# Side-chain preferences of a nanobody directed at gamma-glutamylcyclotransferase

A helical isoleucine, surrounded by aromatic side chains from the binder, marked the centre of the site on the target, gamma-glutamylcyclotransferase from Paenibacillus. The binder was a nanobody (VHH). All structures and effects on binding were computed, and none has been tested by experiment.

Target sequence: MISVFVYGTLLVGESNHYVVEPYLLSVTTGAVRGSLYQVGDYPALALPAEPDDERIVIGEWLKVTEEGLSAMDILEDYYGPGQTNEYERVWIRDRNGLHEGWVYIWTDVSGLTEITSGSWKAR

Starting nanobody: QLQLVESGGGLVQAGGSLRLSCTASGSALRMGWFRQGPGKEREFVAVINVNTGSTYYVDSVKGRFTISRDNAKNTLYLQMNSLKSEDTAVYYCAAKPYGTMEWFQYWGKGTRVTVSS

Predicted structure:
Amino acid sequence: MISVFVYGTLLVGESNHYVVEPYLLSVTTGAVRGSLYQVGDYPALALPAEPDDERIVIGEWLKVTEEGLSAMDILEDYYGPGQTNEYERVWIRDRNGLHEGWVYIWTDVSGLTEITSGSWKAR
Amino acid sequence: QLQLVESGGGLVQAGGSLRLSCTASGSALRMGWFRQGPGKEREFVAVINVNTGSTYYVDSVKGRFTISRDNAKNTLYLQMNSLKSEDTAVYYCAAKPYGTMEWFQYWGKGTRVTVSS
Repeated sequence: MISVFVYGTLLVGESNHYVVEPYLLSVTTGAVRGSLYQVGDYPALALPAEPDDERIVIGEWLKVTEEGLSAMDILEDYYGPGQTNEYERVWIRDRNGLHEGWVYIWTDVSGLTEITSGSWKAR
Repeated sequence: QLQLVESGGGLVQAGGSLRLSCTASGSALRMGWFRQGPGKEREFVAVINVNTGSTYYVDSVKGRFTISRDNAKNTLYLQMNSLKSEDTAVYYCAAKPYGTMEWFQYWGKGTRVTVSS
């Protein structure tokens, strides 16, 4: 059982949710520290730049099988540590302290437009 | 429309090897192999990003299977070594086109691999 925080096209009701749906065990709404950016038709999350960066990204914690994690890795073009990846996969905690798990991030969001609501659905 | 045609399937004894091929009629950003065993759901096997050459494998085939691509021939390969009875399946070639963050959109008709003991 693997927990992944999603915030874009994998959210329930979004265009790529069907990719993980066969492997999905549960969904819980959540929030993490970070900032959200527009990358064409999909978003990217950046981790807090400073300890006092209080921006929040709204999303969902998906509990999935190992096969579900592999499907998400493929969708996000994450091929493993040290590889050329579009998204990196890192460990993160919910602001509420009750959830932790994986999240897909960009390490460089220079020049991208921020989604200041912190919510893909409310953008 | 992208057309994908697999070949190279057959009957092989456990411990043996096969190489599958998939010829594509056009360009793709990501290509991969999936398989469906008897009475099972279709499952991911291996993927390659056409631009970077990065690869990703399901754990059960790591060290035994190698995905590769010949860009000049627009052909995807799966080298399958140390075959096990669990590898018996129809193997499908799949491709994702350029331009969007999407799953695999184009699929071959499959090639059957049977591993006998």

Residues were numbered sequentially along each chain, without an antibody scheme. Initially, target I74 lay against binder R30, F44, W103 and F104, and target Y79 against binder N49, S54 and Y56. Each trial made replacements in the best nanobody so far, called the template, and was compared with it.

## 1. S54K

With S54K, the nanobody scored far below the template. The serine had rested against Y79 in a target loop, whereas the variant could not be placed reliably. The long, charged lysine may have found too little room there.

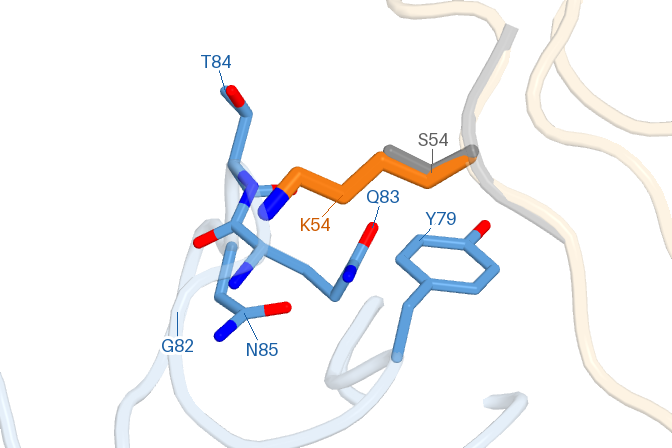
S54K laid onto the earlier pose near target Y79, Q83 and T84, with the old side chain gray, the new one orange and target residues blue. Dashes in these pictures mark polar contacts in a single prediction; the text goes by what most predictions agree on, which may be fewer bonds.

## 2. S54Y

S54Y was expected to give a much weaker binder. A tyrosine could in principle stack on target Y79, but no dependable binding geometry emerged. Since lysine and tyrosine differ greatly in chemistry, their bulk was the likelier problem.

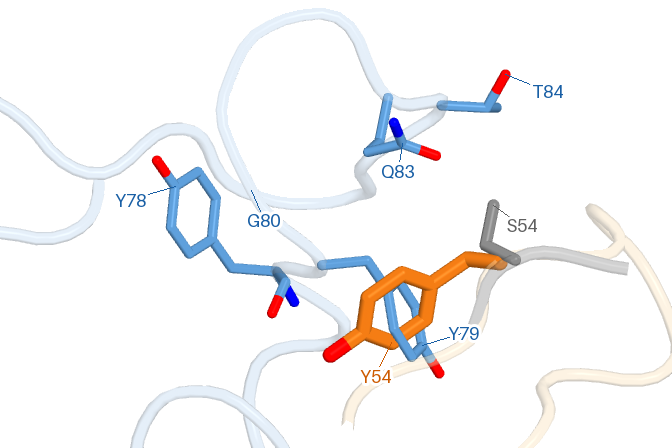
S54Y laid onto the earlier pose, beside target Y78, Y79 and T84.

## 3. N49S and Y56F

Together, N49S and Y56F scored far below the template. Both original residues had touched target Y79, and binder Y56 had hydrogen-bonded to target D73. Serine shortened one side chain and phenylalanine removed the hydroxyl from the other, so either could have caused the variant's uncertain placement.

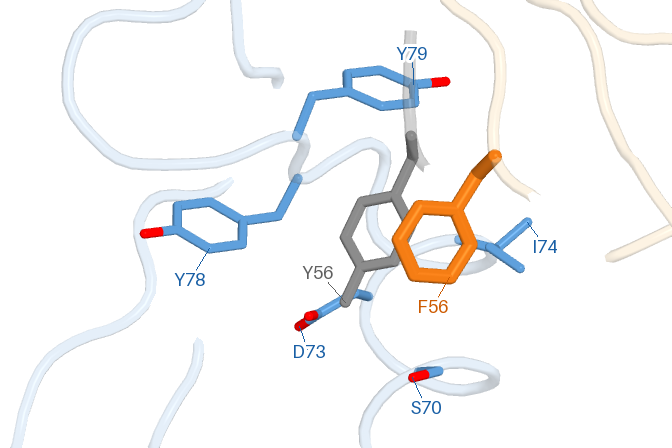
Y56F with target S70, D73, I74 and Y79.

## 4. M101P and F104W

A much weaker binder was predicted for M101P with F104W, and its position on the target was unresolved. The backbone of binder M101 had hydrogen-bonded to target N16, while binder F104 had leaned on target I74. Proline lacks an amide hydrogen and constrains the backbone, and tryptophan needs more space, but their effects could not be separated.

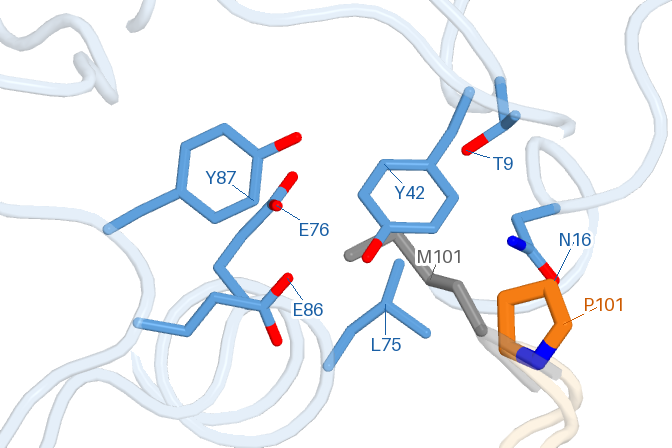
M101P laid onto the earlier pose, among target N16, Y42, L75 and Y87.

## 5. Y56Q and M101F

The combination of Y56Q and M101F scored far below the template and gave no trustworthy complex. It removed the ring lying against target S70, D73 and Y79, and put a rigid ring where flexible methionine had met target Y42, L75 and Y87. Either change might have spoiled the fit.

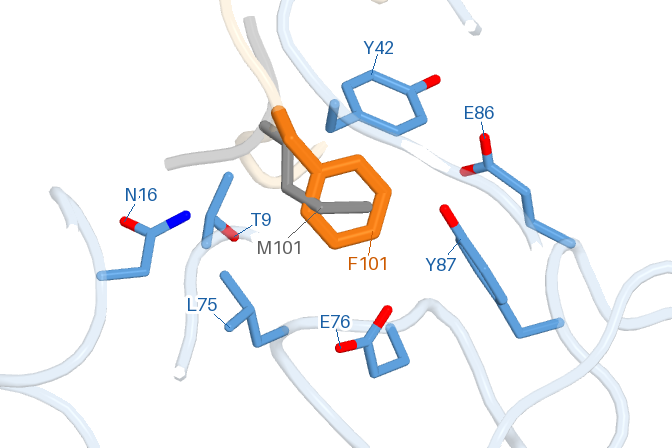
M101F with target N16, Y42, L75 and Y87.

## 6. E102S and Q105D

The variant carrying E102S and Q105D scored above the template and took its place. Binder position 102 only grazed target N16 and L75 before and after, and position 105 made no lasting contact. Elsewhere, binder Y56 gained a hydrogen bond to target S70, and binder M101 lost contact with target L75. These shifts did not clearly explain the gain.

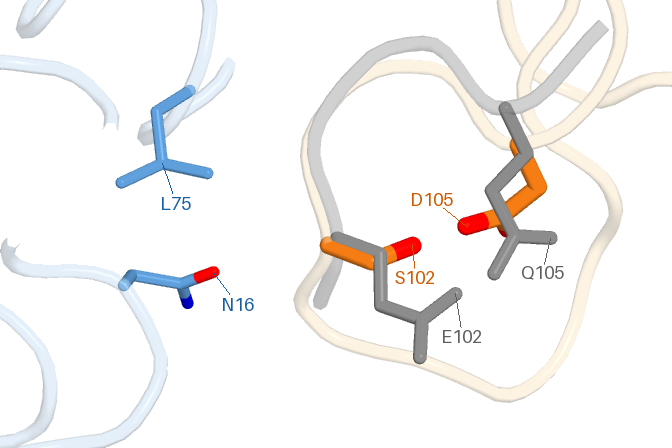
E102S and Q105D, with target N16 and L75.

## 7. S102E

Restoring glutamate through S102E, with binder D105 retained, scored far below the template. Serine therefore mattered in this background, although the marginal contacts with target N16 and L75 were unchanged. An added negative charge may have been unwelcome near this acidic site.

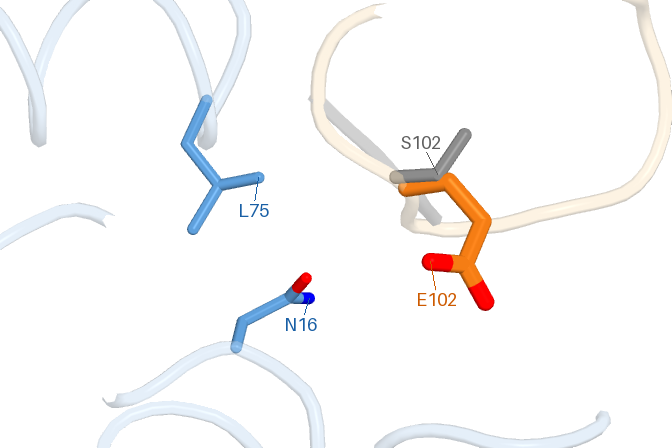
S102E beside target N16 and L75.

## 8. S54Y

On the updated template, S54Y was again expected to be a far weaker binder. The serine's contact with target Y79 gave way to an ill-defined complex, consistent with a lasting restriction on size.

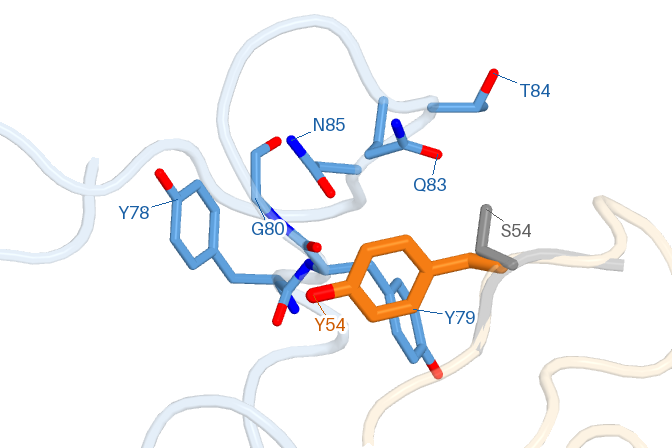
S54Y laid onto the earlier pose, near target Y79, Q83 and T84.

## 9. Y56N

The Y56N variant scored far below the template and had no reliable placement. The tyrosine had hydrogen-bonded to target S70 and D73 while also covering target I74 and Y79. Asparagine can form hydrogen bonds, but probably lacked the reach and surface to span helix and loop.

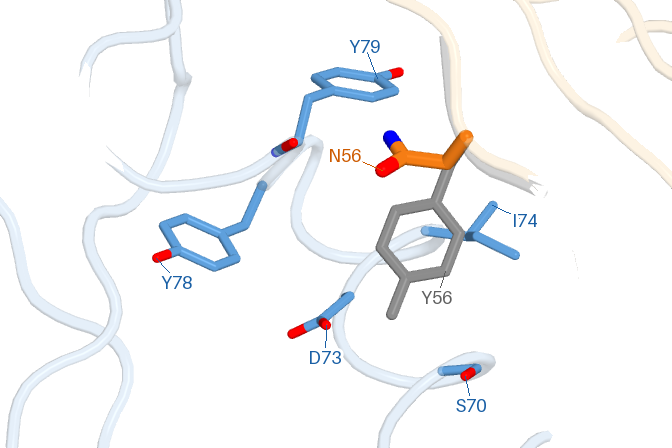
Y56N laid onto the earlier pose, with target S70, D73, I74 and Y79.

## 10. M101K and S102E

Pairing M101K with S102E was expected to produce a much weaker binder. The lysine nevertheless kept the backbone bond to target N16 and added a salt bridge to target E76 and a hydrogen bond to target Y87. Binder W103 also reached target Y18. The glutamate remained peripheral, but its cost in trial 7 made it the likelier cause.

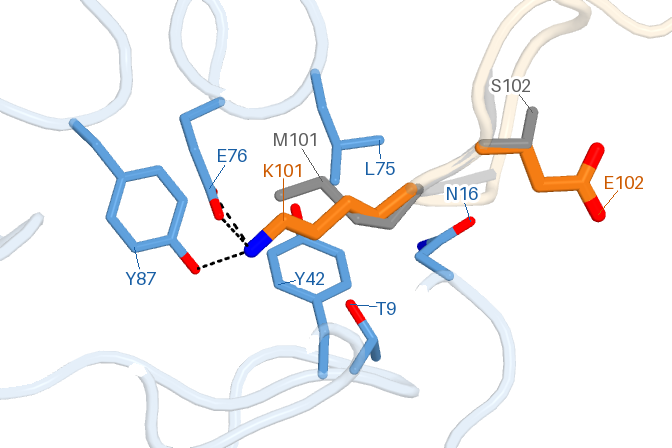
M101K and S102E among target N16, Y42, E76 and Y87.

## 11. V47W

V47W scored far below the template. The valine had sat against target I74, and the variant could not be positioned with confidence. Tryptophan probably overfilled a space already lined by the binder's other hydrophobic groups.

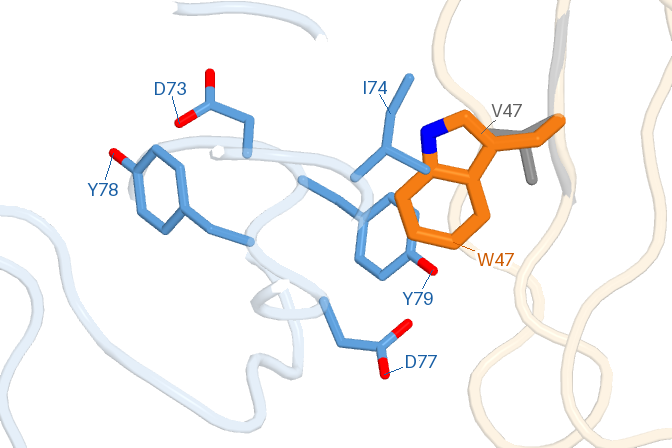
V47W laid onto the earlier pose, near target D73, I74 and D77.

## 12. Y56K

A weaker binder was expected from Y56K. Lysine stayed against target S70 and D73 and formed a salt bridge with the latter, but lost target I74 and Y79 and the hydrogen bond to target S70. Complementary charge apparently made up only in part for the missing tyrosine.

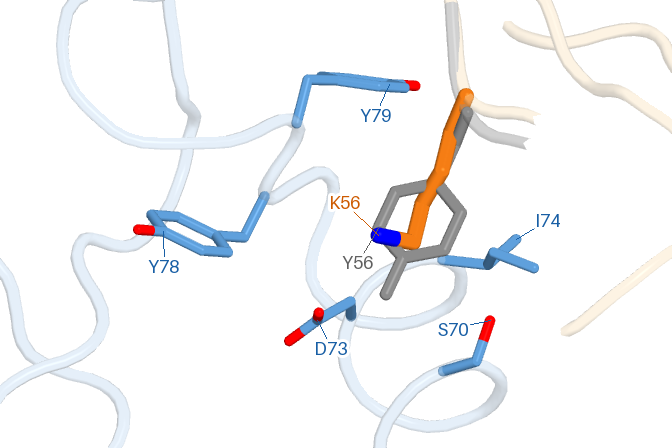
Y56K with target S70, D73, I74 and Y79.

## 13. Y56D

Y56D left the nanobody scoring far below the template. Aspartate lost the tyrosine's contacts and brought a negative charge close to target D73, where repulsion probably added to the cost. New contacts of binder V47 with target Y79, and of binder M101 with target L75, did not compensate.

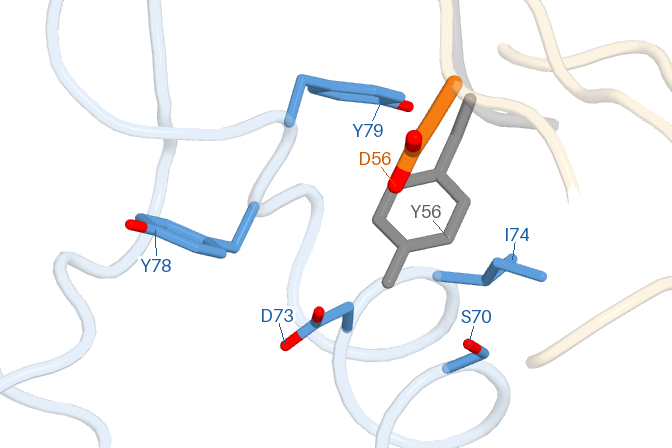
Y56D with target S70, D73, I74 and Y79.

## 14. L29Y

L29Y was expected to give a stronger binder and was carried forward. Leucine had scarcely reached D77 in the target loop, whereas tyrosine lay against it and formed a hydrogen bond. A polar group plausibly suited this acidic edge better than a purely hydrophobic one.

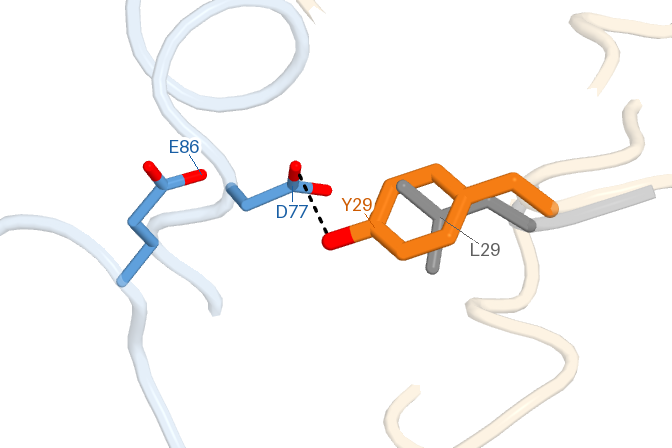
L29Y beside target D77 and E86.

## 15. M101K

On its own, M101K scored above the template and was retained. Like methionine, lysine met target Y42 and bonded through its backbone to target N16. It also lay along target L75 and E76, forming a salt bridge with the latter and a hydrogen bond with target Y87. A flexible hydrocarbon chain with a positive tip appeared well matched to this partly aromatic, partly acidic patch. The result supported S102E as the liability in trial 10.

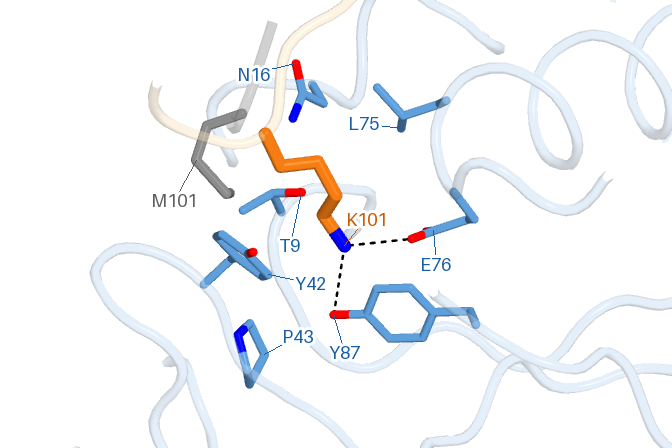
M101K among target N16, Y42, L75, E76 and Y87.

## 16. K101H

K101H scored about level with the template, which kept its lysine. Histidine preserved the contacts with target N16 and Y42, rested against target T9 and Y87, and hydrogen-bonded to target E76. A polar link to that glutamate, with good packing, seemed able to stand in for the salt bridge.

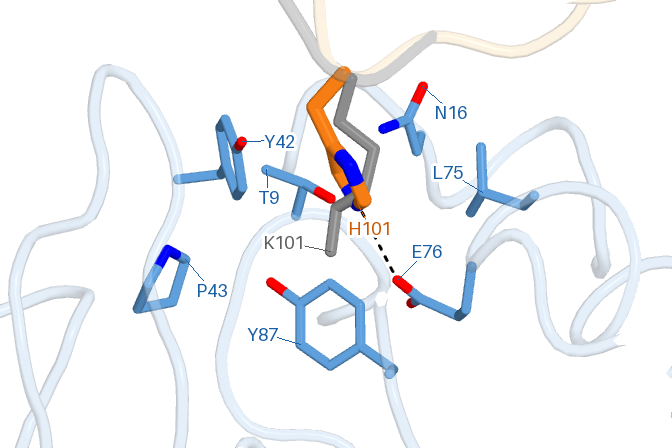
K101H among target T9, N16, Y42, E76 and Y87.

## 17. K101N

With K101N, the nanobody was expected to be a weaker binder. Asparagine held on to target N16 and Y42 and hydrogen-bonded to target T9, but no longer reached target L75, E76 or Y87. Both lysine and histidine had engaged the last two, suggesting that their loss mattered.

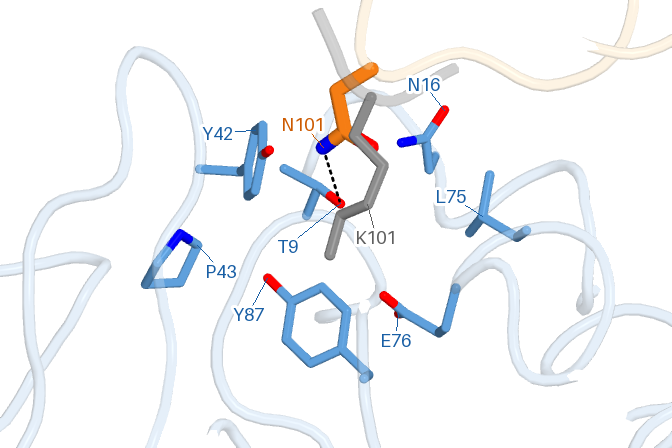
K101N among target T9, N16, Y42, E76 and Y87.

## 18. T52K and F104P

The double replacement T52K and F104P scored far below the template and yielded no credible arrangement. Binder T52 had touched target T84, and binder F104 had helped enclose target I74. Crowding by lysine, loss of the ring or backbone strain from proline could each have contributed.

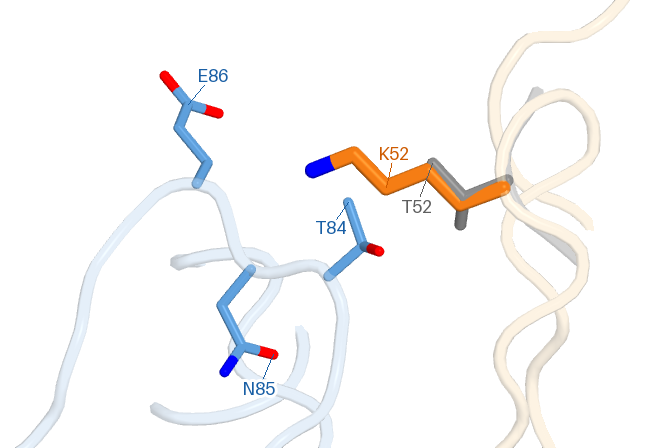
T52K laid onto the earlier pose, beside target T84, N85 and E86.

## 19. Y29S

Y29S scored much the same as the template and was not adopted. In this template the tyrosine only brushed target D77 and E86. Serine made no persistent contact, and binder K101 lost its packing against target L75 and E76. The gain in trial 14 may thus have owed more to removing leucine than to a particular hydrogen bond, although the backgrounds differed.

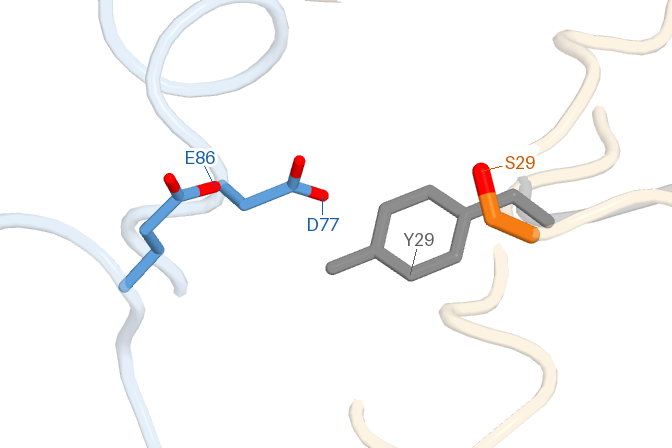
Y29S beside target D77 and E86.

## The resulting design and the target's preferences

The best design was that of trial 15, which carried L29Y, M101K, E102S and Q105D. It scored far above the starting nanobody, and its interface was predicted with confidence.

Final nanobody: QLQLVESGGGLVQAGGSLRLSCTASGSAYRMGWFRQGPGKEREFVAVINVNTGSTYYVDSVKGRFTISRDNAKNTLYLQMNSLKSEDTAVYYCAAKPYGTKSWFDYWGKGTRVTVSS

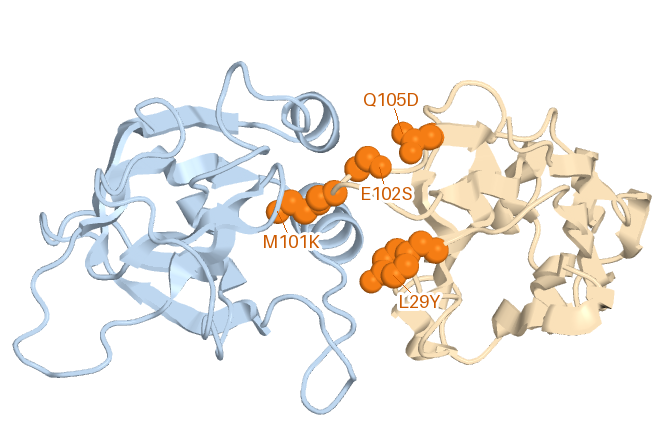
The whole final complex, with the target pale blue, the binder pale orange and side chains that differ from the start as orange spheres.

The predictions favored a hydrophobic enclosure of target I74 by binder F44, V47, Y56, W103 and F104. Beside it, binder R30 bonded to the helix backbone and formed a salt bridge with target D77, which also hydrogen-bonded to binder N49. Binder R30, F44 and W103 were never varied, so their roles rested on modelled contacts alone.

At binder position 56, the predictions preferred tyrosine, which combined a ring against target Y79 with a hydrogen bond to target D73. Binder position 101 was best served by lysine or histidine, each reaching target E76 and Y87 while keeping the backbone bond to target N16. Serine was favored at binder positions 54 and 102, and position 29 accepted tyrosine or serine. In the binder, the predictions argued against bulky residues at 47 and 54, against removing the ring at 56, and against an acidic side chain at 56 or 102. Prolines at 101 and 104 also looked risky, though each was tried only alongside another replacement.